# Mutating a minibinder against a Flavobacterium metallo-beta-lactamase superfamily protein

A phenylalanine on a target loop, just after a glycine, a proline and a methionine, was the landmark of this binding site. The target was a metallo-beta-lactamase superfamily protein from Flavobacterium, possibly a single domain of it, and the binder was a 64-residue helical minibinder.

Target sequence: MKNQLPKAETYLVKDTGLVKVYTLVSPGPMFANATHIIELPNELILIDGQFFAQYGQEFRQFAENLQKPITRFYVTHDHPDLYLGTGDAFADVNVYALEEIIASLAKNGPKELNEKLSQIGDLIAEKLSLPTYMQNYLIRFFYLID

Starting binder: MTRREKIMKKLGKTMKEFAEVYQEYQEVMKNFDPNDPDDKAEAEYYKERLAELEEEIKEYQKML

Predicted structure:
């Protein structure tokens, strides 16, 4: 049972000529989660991983369609809305976060996954791709999104 | 079970029902004939059901 939910919508939210920023937004009944791609001349930087498995997959597919390598994937917060969708879709990508977020997710991520699987079932991914790479730049990507 | 956990469980159940109804609606629309009043009535039923589920989801989200 693939694609059981309405598709997410994508927006080009910024275009400076050298940098493009896209936002993927899950449907309103599915939390309206926003995750972003920063497209640079030769690479993509992804920001956050959605909540539901379908939207993590749609986010990955959107990135693939831009035909540039994903060089960094940032998780900006330890709220499950932003990382539970990473599971299978981003297993091959280096995932970055601030040190405190890495520590929080290492401690609580697996438990949170199990709770959401029991509460929501097969709409949630069965695996996680937690950040293990330390981010040293707190707000650099905010300059690009703003 | 805490209040928040009870609400999350109800929200999850409602989201799963929304997904199932949405899939059924997509099957109806595969061969939809806009000139067939039975098809129109069935499509409208699913639209109304999805709207009810969306409102229910929205209410649970506010309780969190």

All structures and mutation effects here were computed, not measured.

The landmark, target Phe31, followed Gly28, Pro29 and Met30. Both binder helices met this loop, and the first also reached the target's N-terminal segment, its Phe52, and a helix bearing Lys116, Gln119 and Ile120. Each trial mutated the best binder so far, called the parent sequence, and was compared with it.

## Trial 1: E5D/M15F

In the binder's first helix, Glu5 grazed target Gln119, while Met15 packed against target Met30, Phe31 and Phe52. With E5D/M15F, the binder was predicted to hold the target more firmly, and both mutations were kept.

Phe15 retained those partners and added target Ile120, although binder Phe18 lost touch with target Pro29. Asp5 lay near the like-charged target Glu115, an unlikely advantage. An aromatic ring filling a hydrophobic hollow was the more plausible explanation, but the pairing left it unproven.

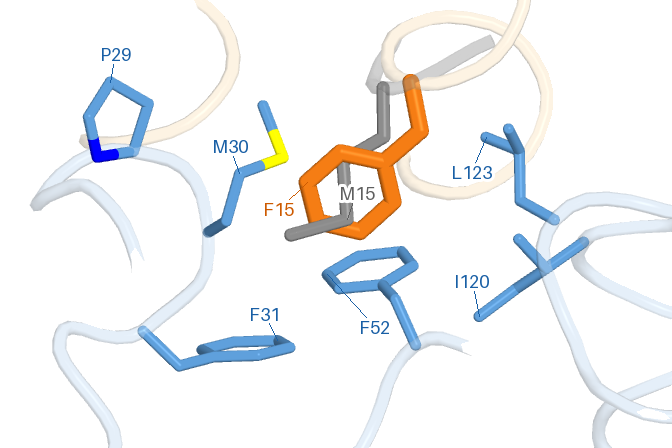
M15F amid target Pro29, Met30, Phe31, Phe52, Ile120 and Leu123, with the old side chain in gray, the new one in orange and target residues in blue. In every panel, a dashed line is a polar contact in that particular model; the discussion ignores those that don't recur across predictions.

## Trial 2: R4Y/K58Y

Neither Arg4 in the binder's first helix nor Lys58 in its second had a steady target contact. The prediction flagged R4Y/K58Y as probably tighter than the parent sequence, so both were carried forward.

Tyr58 settled against target Gly28 and Pro29, Tyr4 brushed target Lys116, and binder Phe18 picked up target Leu5. Aromatic rings pack well against proline and the exposed backbone of glycine, which may explain the gain, though either tyrosine could have contributed.

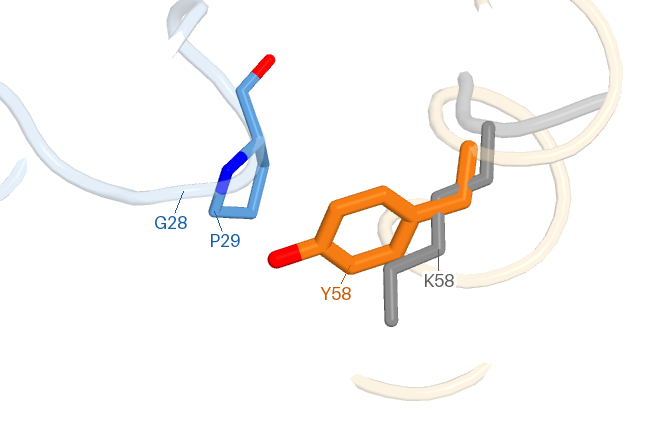
K58Y beside target Gly28 and Pro29.

## Trial 3: E20V

Glu20, in the binder's first helix, made no lasting contact with the target. E20V appeared to have no effect on predicted binding and was not kept. Valine made no lasting contact either, so the interface presumably had little use for either side chain.

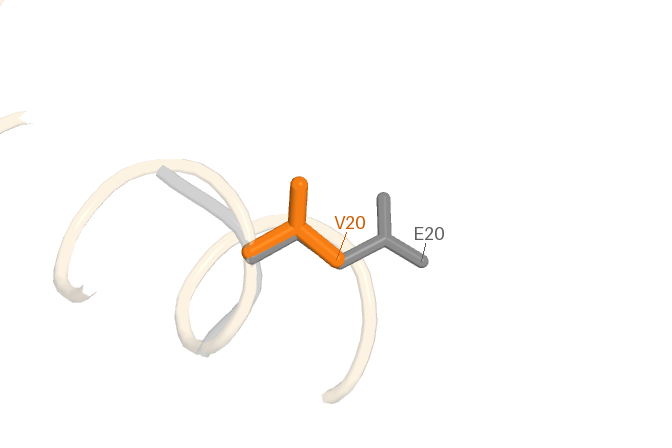
E20V, with no target residue near enough to be drawn.

## Trial 4: K9N

Lys9, in the binder's first helix, only skimmed target Gln119. After K9N, computed binding improved over the parent sequence, and the mutation was retained.

Asn9 skimmed the same residue, while binder Phe18 lost its contact with target Leu5. These contacts did not explain the gain.

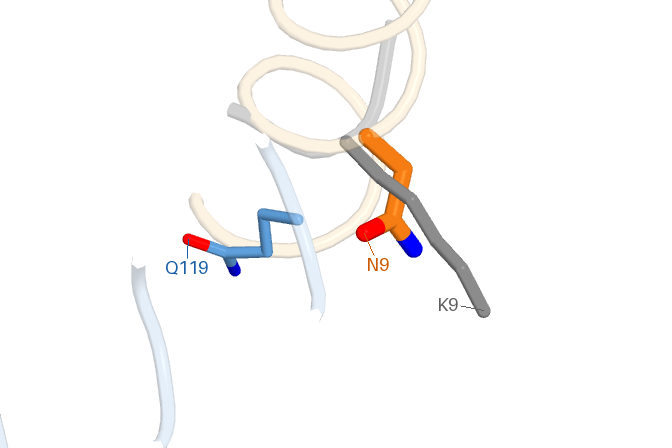
K9N near target Gln119.

## Trial 5: F15Q

Binder Phe15 nestled among target Met30, Phe31, Phe52 and Ile120. For the binder carrying F15Q, the modelled association was disfavored relative to the parent sequence, and Phe15 stayed.

Gln15 hydrogen-bonded to the backbone of target Pro29 and kept the other partners except Ile120. Binder Ala19 gained target Leu5, but binder Met8 left target Lys116, and binder Gln61 lost both its Pro29 backbone bond and its packing on Phe31. A new hydrogen bond apparently could not repay the cost of replacing a large ring with a polar amide in hydrophobic surroundings.

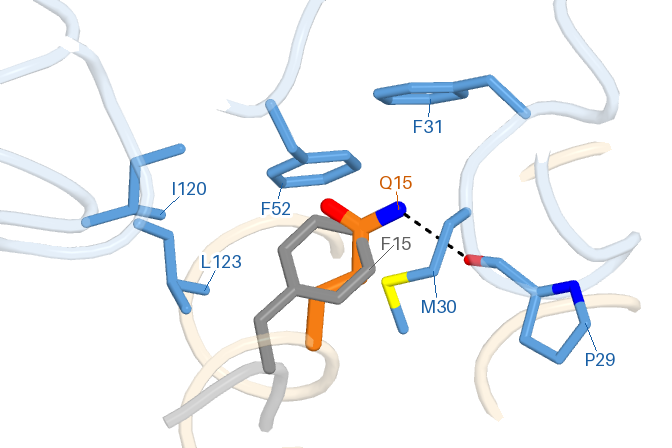
F15Q amid target Pro29, Met30, Phe31, Phe52, Ile120 and Leu123.

## Trial 6: K16F/L64E

Lys16 in the binder's first helix rested on target Ile120, and the binder's terminal Leu64 lightly touched target Phe31. With K16F/L64E, the binder was expected to hold the target far less firmly, and the pair was dropped.

The binder adopted a different pose, with Phe16 against target Val21, His36 and Ile38, and Glu64 without a steady partner. Lysine can lend its carbon chain to packing while its charge stays in water. A rigid ring may have fitted that spot poorly, although Glu64 could have shared the blame.

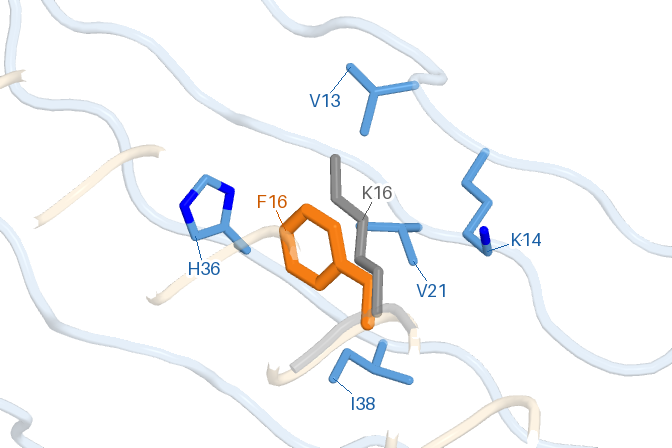
K16F, with the old binder laid onto the new pose, near target Val13, Lys14, Val21, His36 and Ile38.

## Trial 7: E27S

Glu27, farther along the binder's first helix, had no consistent target partner. E27S was flagged as probably indistinguishable from the parent sequence in predicted binding and was left behind. Serine found no partner either, suggesting that this position lay outside the working interface.

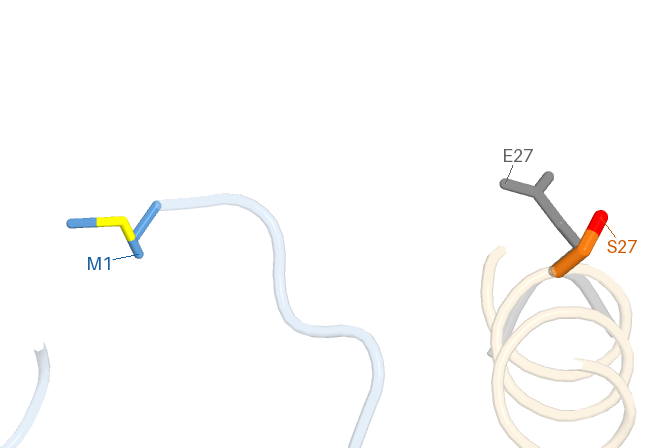
E27S near target Met1.

## Trial 8: Q23S/Q61W

Gln23 in the binder's first helix leaned on target Gln4. Gln61 in its second helix packed on target Phe31 and hydrogen-bonded to the Pro29 backbone. Q23S/Q61W appeared to leave computed binding essentially unchanged, and neither was adopted.

Ser23 touched target Asn3 and bonded to the Gln4 backbone, while binder Ala19 gained target Leu5. Trp61 kept Phe31 but lost the backbone bond. Gains and losses may have cancelled, or both mutations may have been neutral.

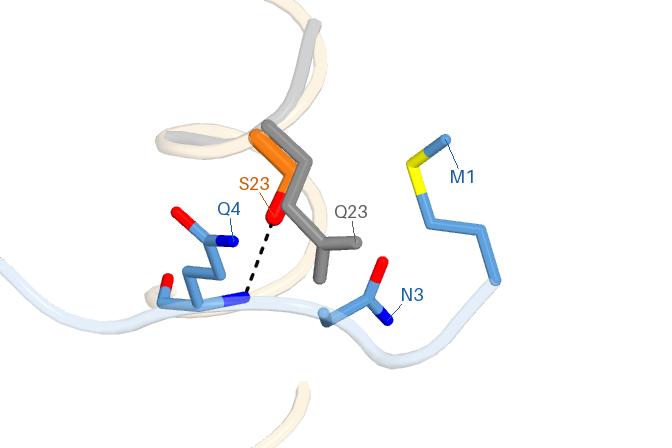
Q23S beside target Met1, Asn3 and Gln4.

## Trial 9: E54D/Q61Y

In the binder's second helix, Glu54 lay against target Pro29, and Gln61 engaged the Pro29 backbone and Phe31. With E54D/Q61Y, predicted binding deteriorated sharply, and the parent sequence stood.

Asp54 still met Pro29, and Tyr61 met Phe31 without the hydrogen bond. Binder Phe18 regained Pro29, but binder Tyr58 lost both Gly28 and Pro29. Since Trp61 had been tolerated without the bond, the loss of Tyr58's packing seemed a likelier cause. Aspartate's weak helix propensity or tyrosine's shape could have disturbed it.

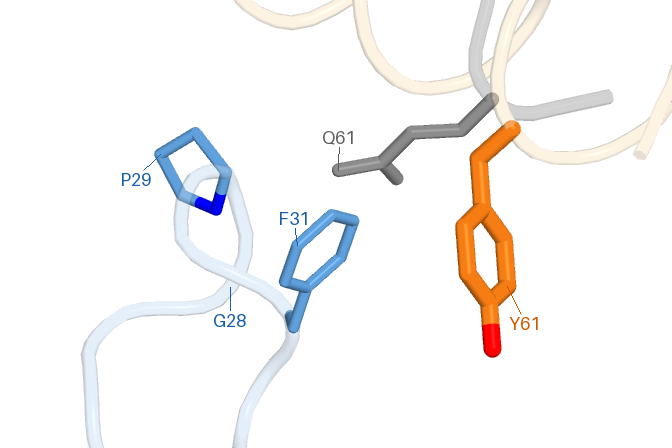
Q61Y beside target Gly28, Pro29 and Phe31.

## Trial 10: F15I/Q61L

Binder Phe15 contacted target Met30, Phe31, Phe52 and Ile120, while binder Gln61 held the Pro29 backbone and Phe31. For the binder carrying F15I/Q61L, the computed association was less favorable than for the parent sequence, so both were discarded.

Ile15 fell short of Ile120, and Leu61 packed on Phe31 but could not form the hydrogen bond. Either loss might have mattered. Still, methionine, glutamine and isoleucine at position 15 had all missed Ile120, suggesting that reach counted alongside hydrophobicity.

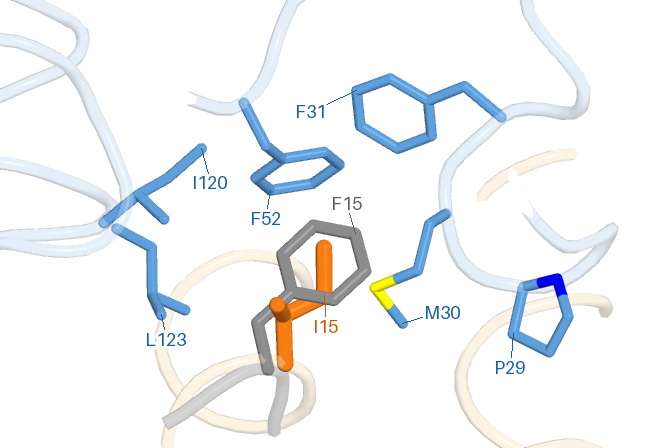
F15I amid target Pro29, Met30, Phe31, Phe52, Ile120 and Leu123.

## Trial 11: L64M

Leu64, at the binder's tail, just brushed target Phe31. With L64M, the binder was predicted to hold the target about as firmly, and leucine remained.

Met64 made the same glancing contact, and binder Phe18 regained target Leu5. Swapping similar hydrophobic side chains at the rim probably changed too little to matter.

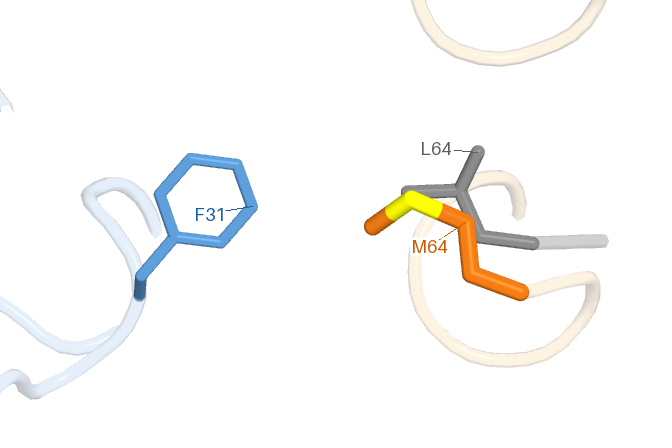
L64M near target Phe31.

## Trial 12: G12W/K16Y

Gly12 and Lys16 sat one turn apart in the binder's first helix, the glycine grazing target Gln119 and Ile120 and the lysine packing on Ile120. The prediction flagged G12W/K16Y as probably much looser than the parent sequence, and it was set aside.

No reliable bound arrangement emerged, so new contacts could not be assigned. Glycine may have let the two proteins' helices approach closely, leaving no room for tryptophan. An aromatic residue at position 16 had also accompanied the earlier change of pose, so both mutations were suspect.

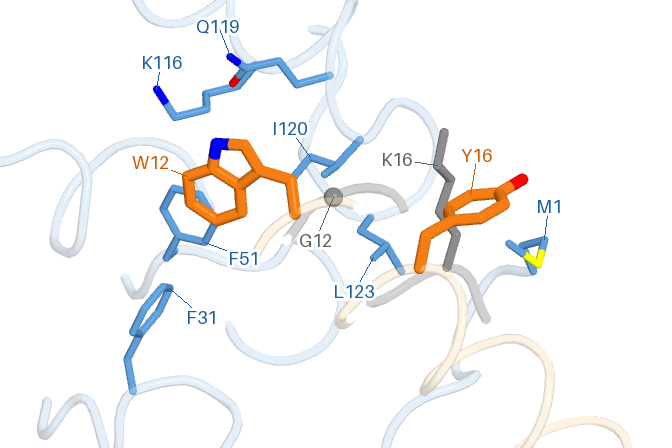
G12W/K16Y with target residues including Phe31, Lys116, Gln119, Ile120 and Leu123.

## Trial 13: M8L/K13E

In the binder's first helix, Met8 packed against target Lys116 and Ile120, and Lys13 skimmed target Gln119. M8L/K13E appeared to impair predicted binding severely and was not carried forward.

Leu8 lost both partners and merely grazed Gln119, as did Glu13. Methionine's longer, unbranched chain probably reached surfaces that leucine could not, although the charge reversal at position 13 may also have hurt.

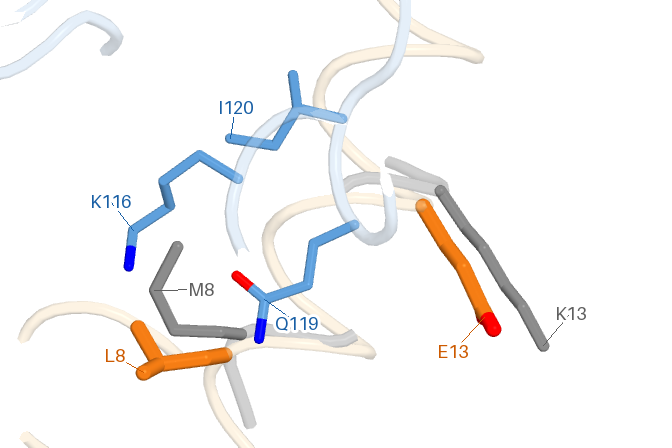
M8L/K13E near target Lys116, Gln119 and Ile120.

## Trial 14: E54A/Q61R

Binder Glu54 rested on target Pro29, whose backbone accepted a hydrogen bond from binder Gln61, itself packed on target Phe31. After E54A/Q61R, modelled binding held steady, and the parent sequence was unchanged.

Ala54 still touched Pro29, suggesting that the acidic group was dispensable. Arg61 kept Phe31 and bonded to the backbone of target Gly28 instead. Like glutamine, arginine offers a carbon chain for packing and a hydrogen-bond donor at its tip, which may have made it a workable substitute.

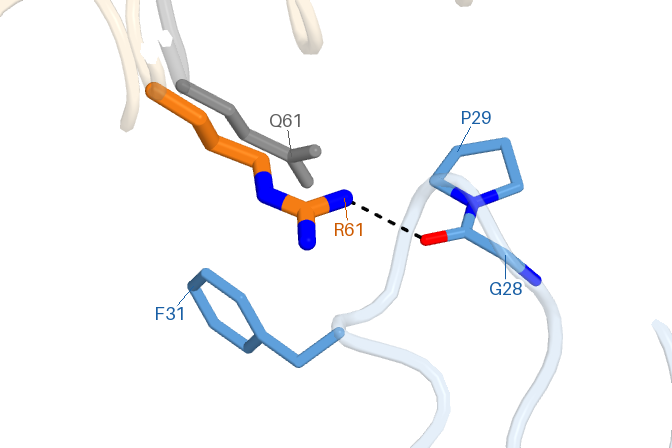
Q61R beside target Gly28, Pro29 and Phe31.

## Trial 15: F18K/E54L

Phe18 in the binder's first helix packed on target Pro6 and Met30, and Glu54 in its second lay on target Pro29. For the binder carrying F18K/E54L, the predicted association was strongly disfavored, and neither mutation was kept.

The complex could not be modelled with confidence. Replacing a ring with a charge between two nonpolar target residues was a plausible cause, but Leu54 was never tested separately.

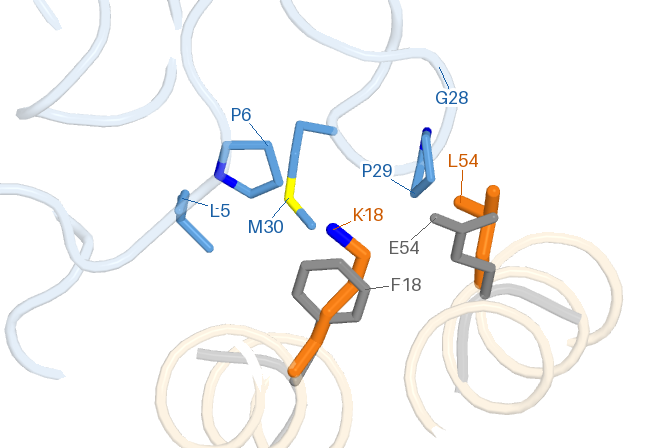
F18K/E54L, with the variant laid onto the earlier design's pose, near target Leu5, Pro6, Gly28, Pro29 and Met30.

## Trial 16: F18Y/I57L

Binder Phe18 sat against target Pro6 and Met30, while Ile57 in the binder's second helix touched target Pro29. With F18Y/I57L, the binder was predicted to grip the target more firmly, and both mutations were accepted.

Tyr18 and Leu57 kept the same partners, so the contacts alone did not explain the gain. Tyrosine preserved the ring, and leucine generally suits helices better than isoleucine, so a subtler improvement in fit was possible.

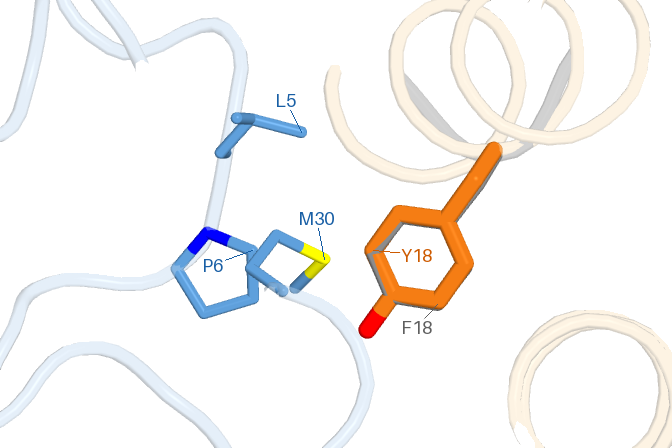
F18Y beside target Leu5, Pro6 and Met30.

## The final design

The best design overall came from trial 16 and carried R4Y/E5D/K9N/M15F/F18Y/I57L/K58Y. Its predicted binding was far better than the starting binder's, and its interface was modelled with confidence.

Final binder: MTRYDKIMNKLGKTFKEYAEVYQEYQEVMKNFDPNDPDDKAEAEYYKERLAELEEELYEYQKML

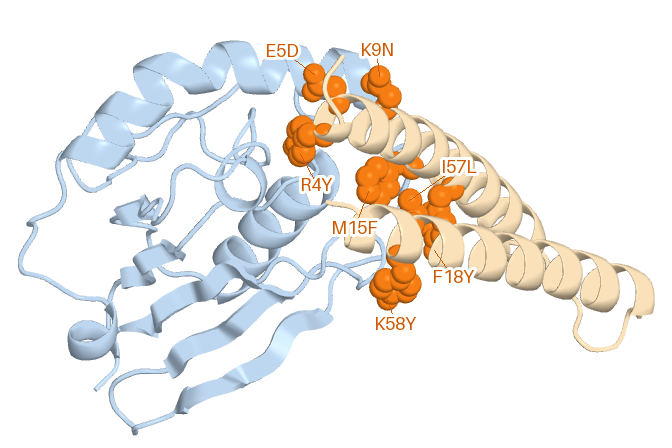
The whole final complex, with the target in pale blue, the binder in pale orange and side chains that differ from the start as orange spheres.

## What this target wanted from a binder

The predictions favored a hydrophobic center on the binder's first helix. Phe15 spanned target Met30, Phe31, Phe52 and Ile120, Leu11 flanked Phe31, and an aromatic residue at position 18 covered Pro6 and Met30. Binder Ala19, Tyr22 and Gln23 met the target's N-terminal segment.

Along the target helix, the favored designs kept flexible side chains at binder Met8 and Lys16, with tiny Gly12 between them. Binder Tyr4 hydrogen-bonded to target Lys116 in the final model, and asparagine was preferred to lysine at position 9 for unclear reasons.

From the binder's second helix, the predictions favored Leu57 and Tyr58 against target Pro29. Position 61 packed on target Phe31, with glutamine or arginine also bonding to the loop backbone, though tryptophan was tolerated in one pairing. Binder position 54 likewise tolerated alanine, while changes at 20 and 27 made little difference.

The clearest substitution to avoid was polar glutamine at binder position 15. The predictions also disfavored variants with isoleucine at 15, bulky rings at 12 or 16, lysine at 18, leucine at 8, or E54D/Q61Y, but each of those warnings rested on paired mutations.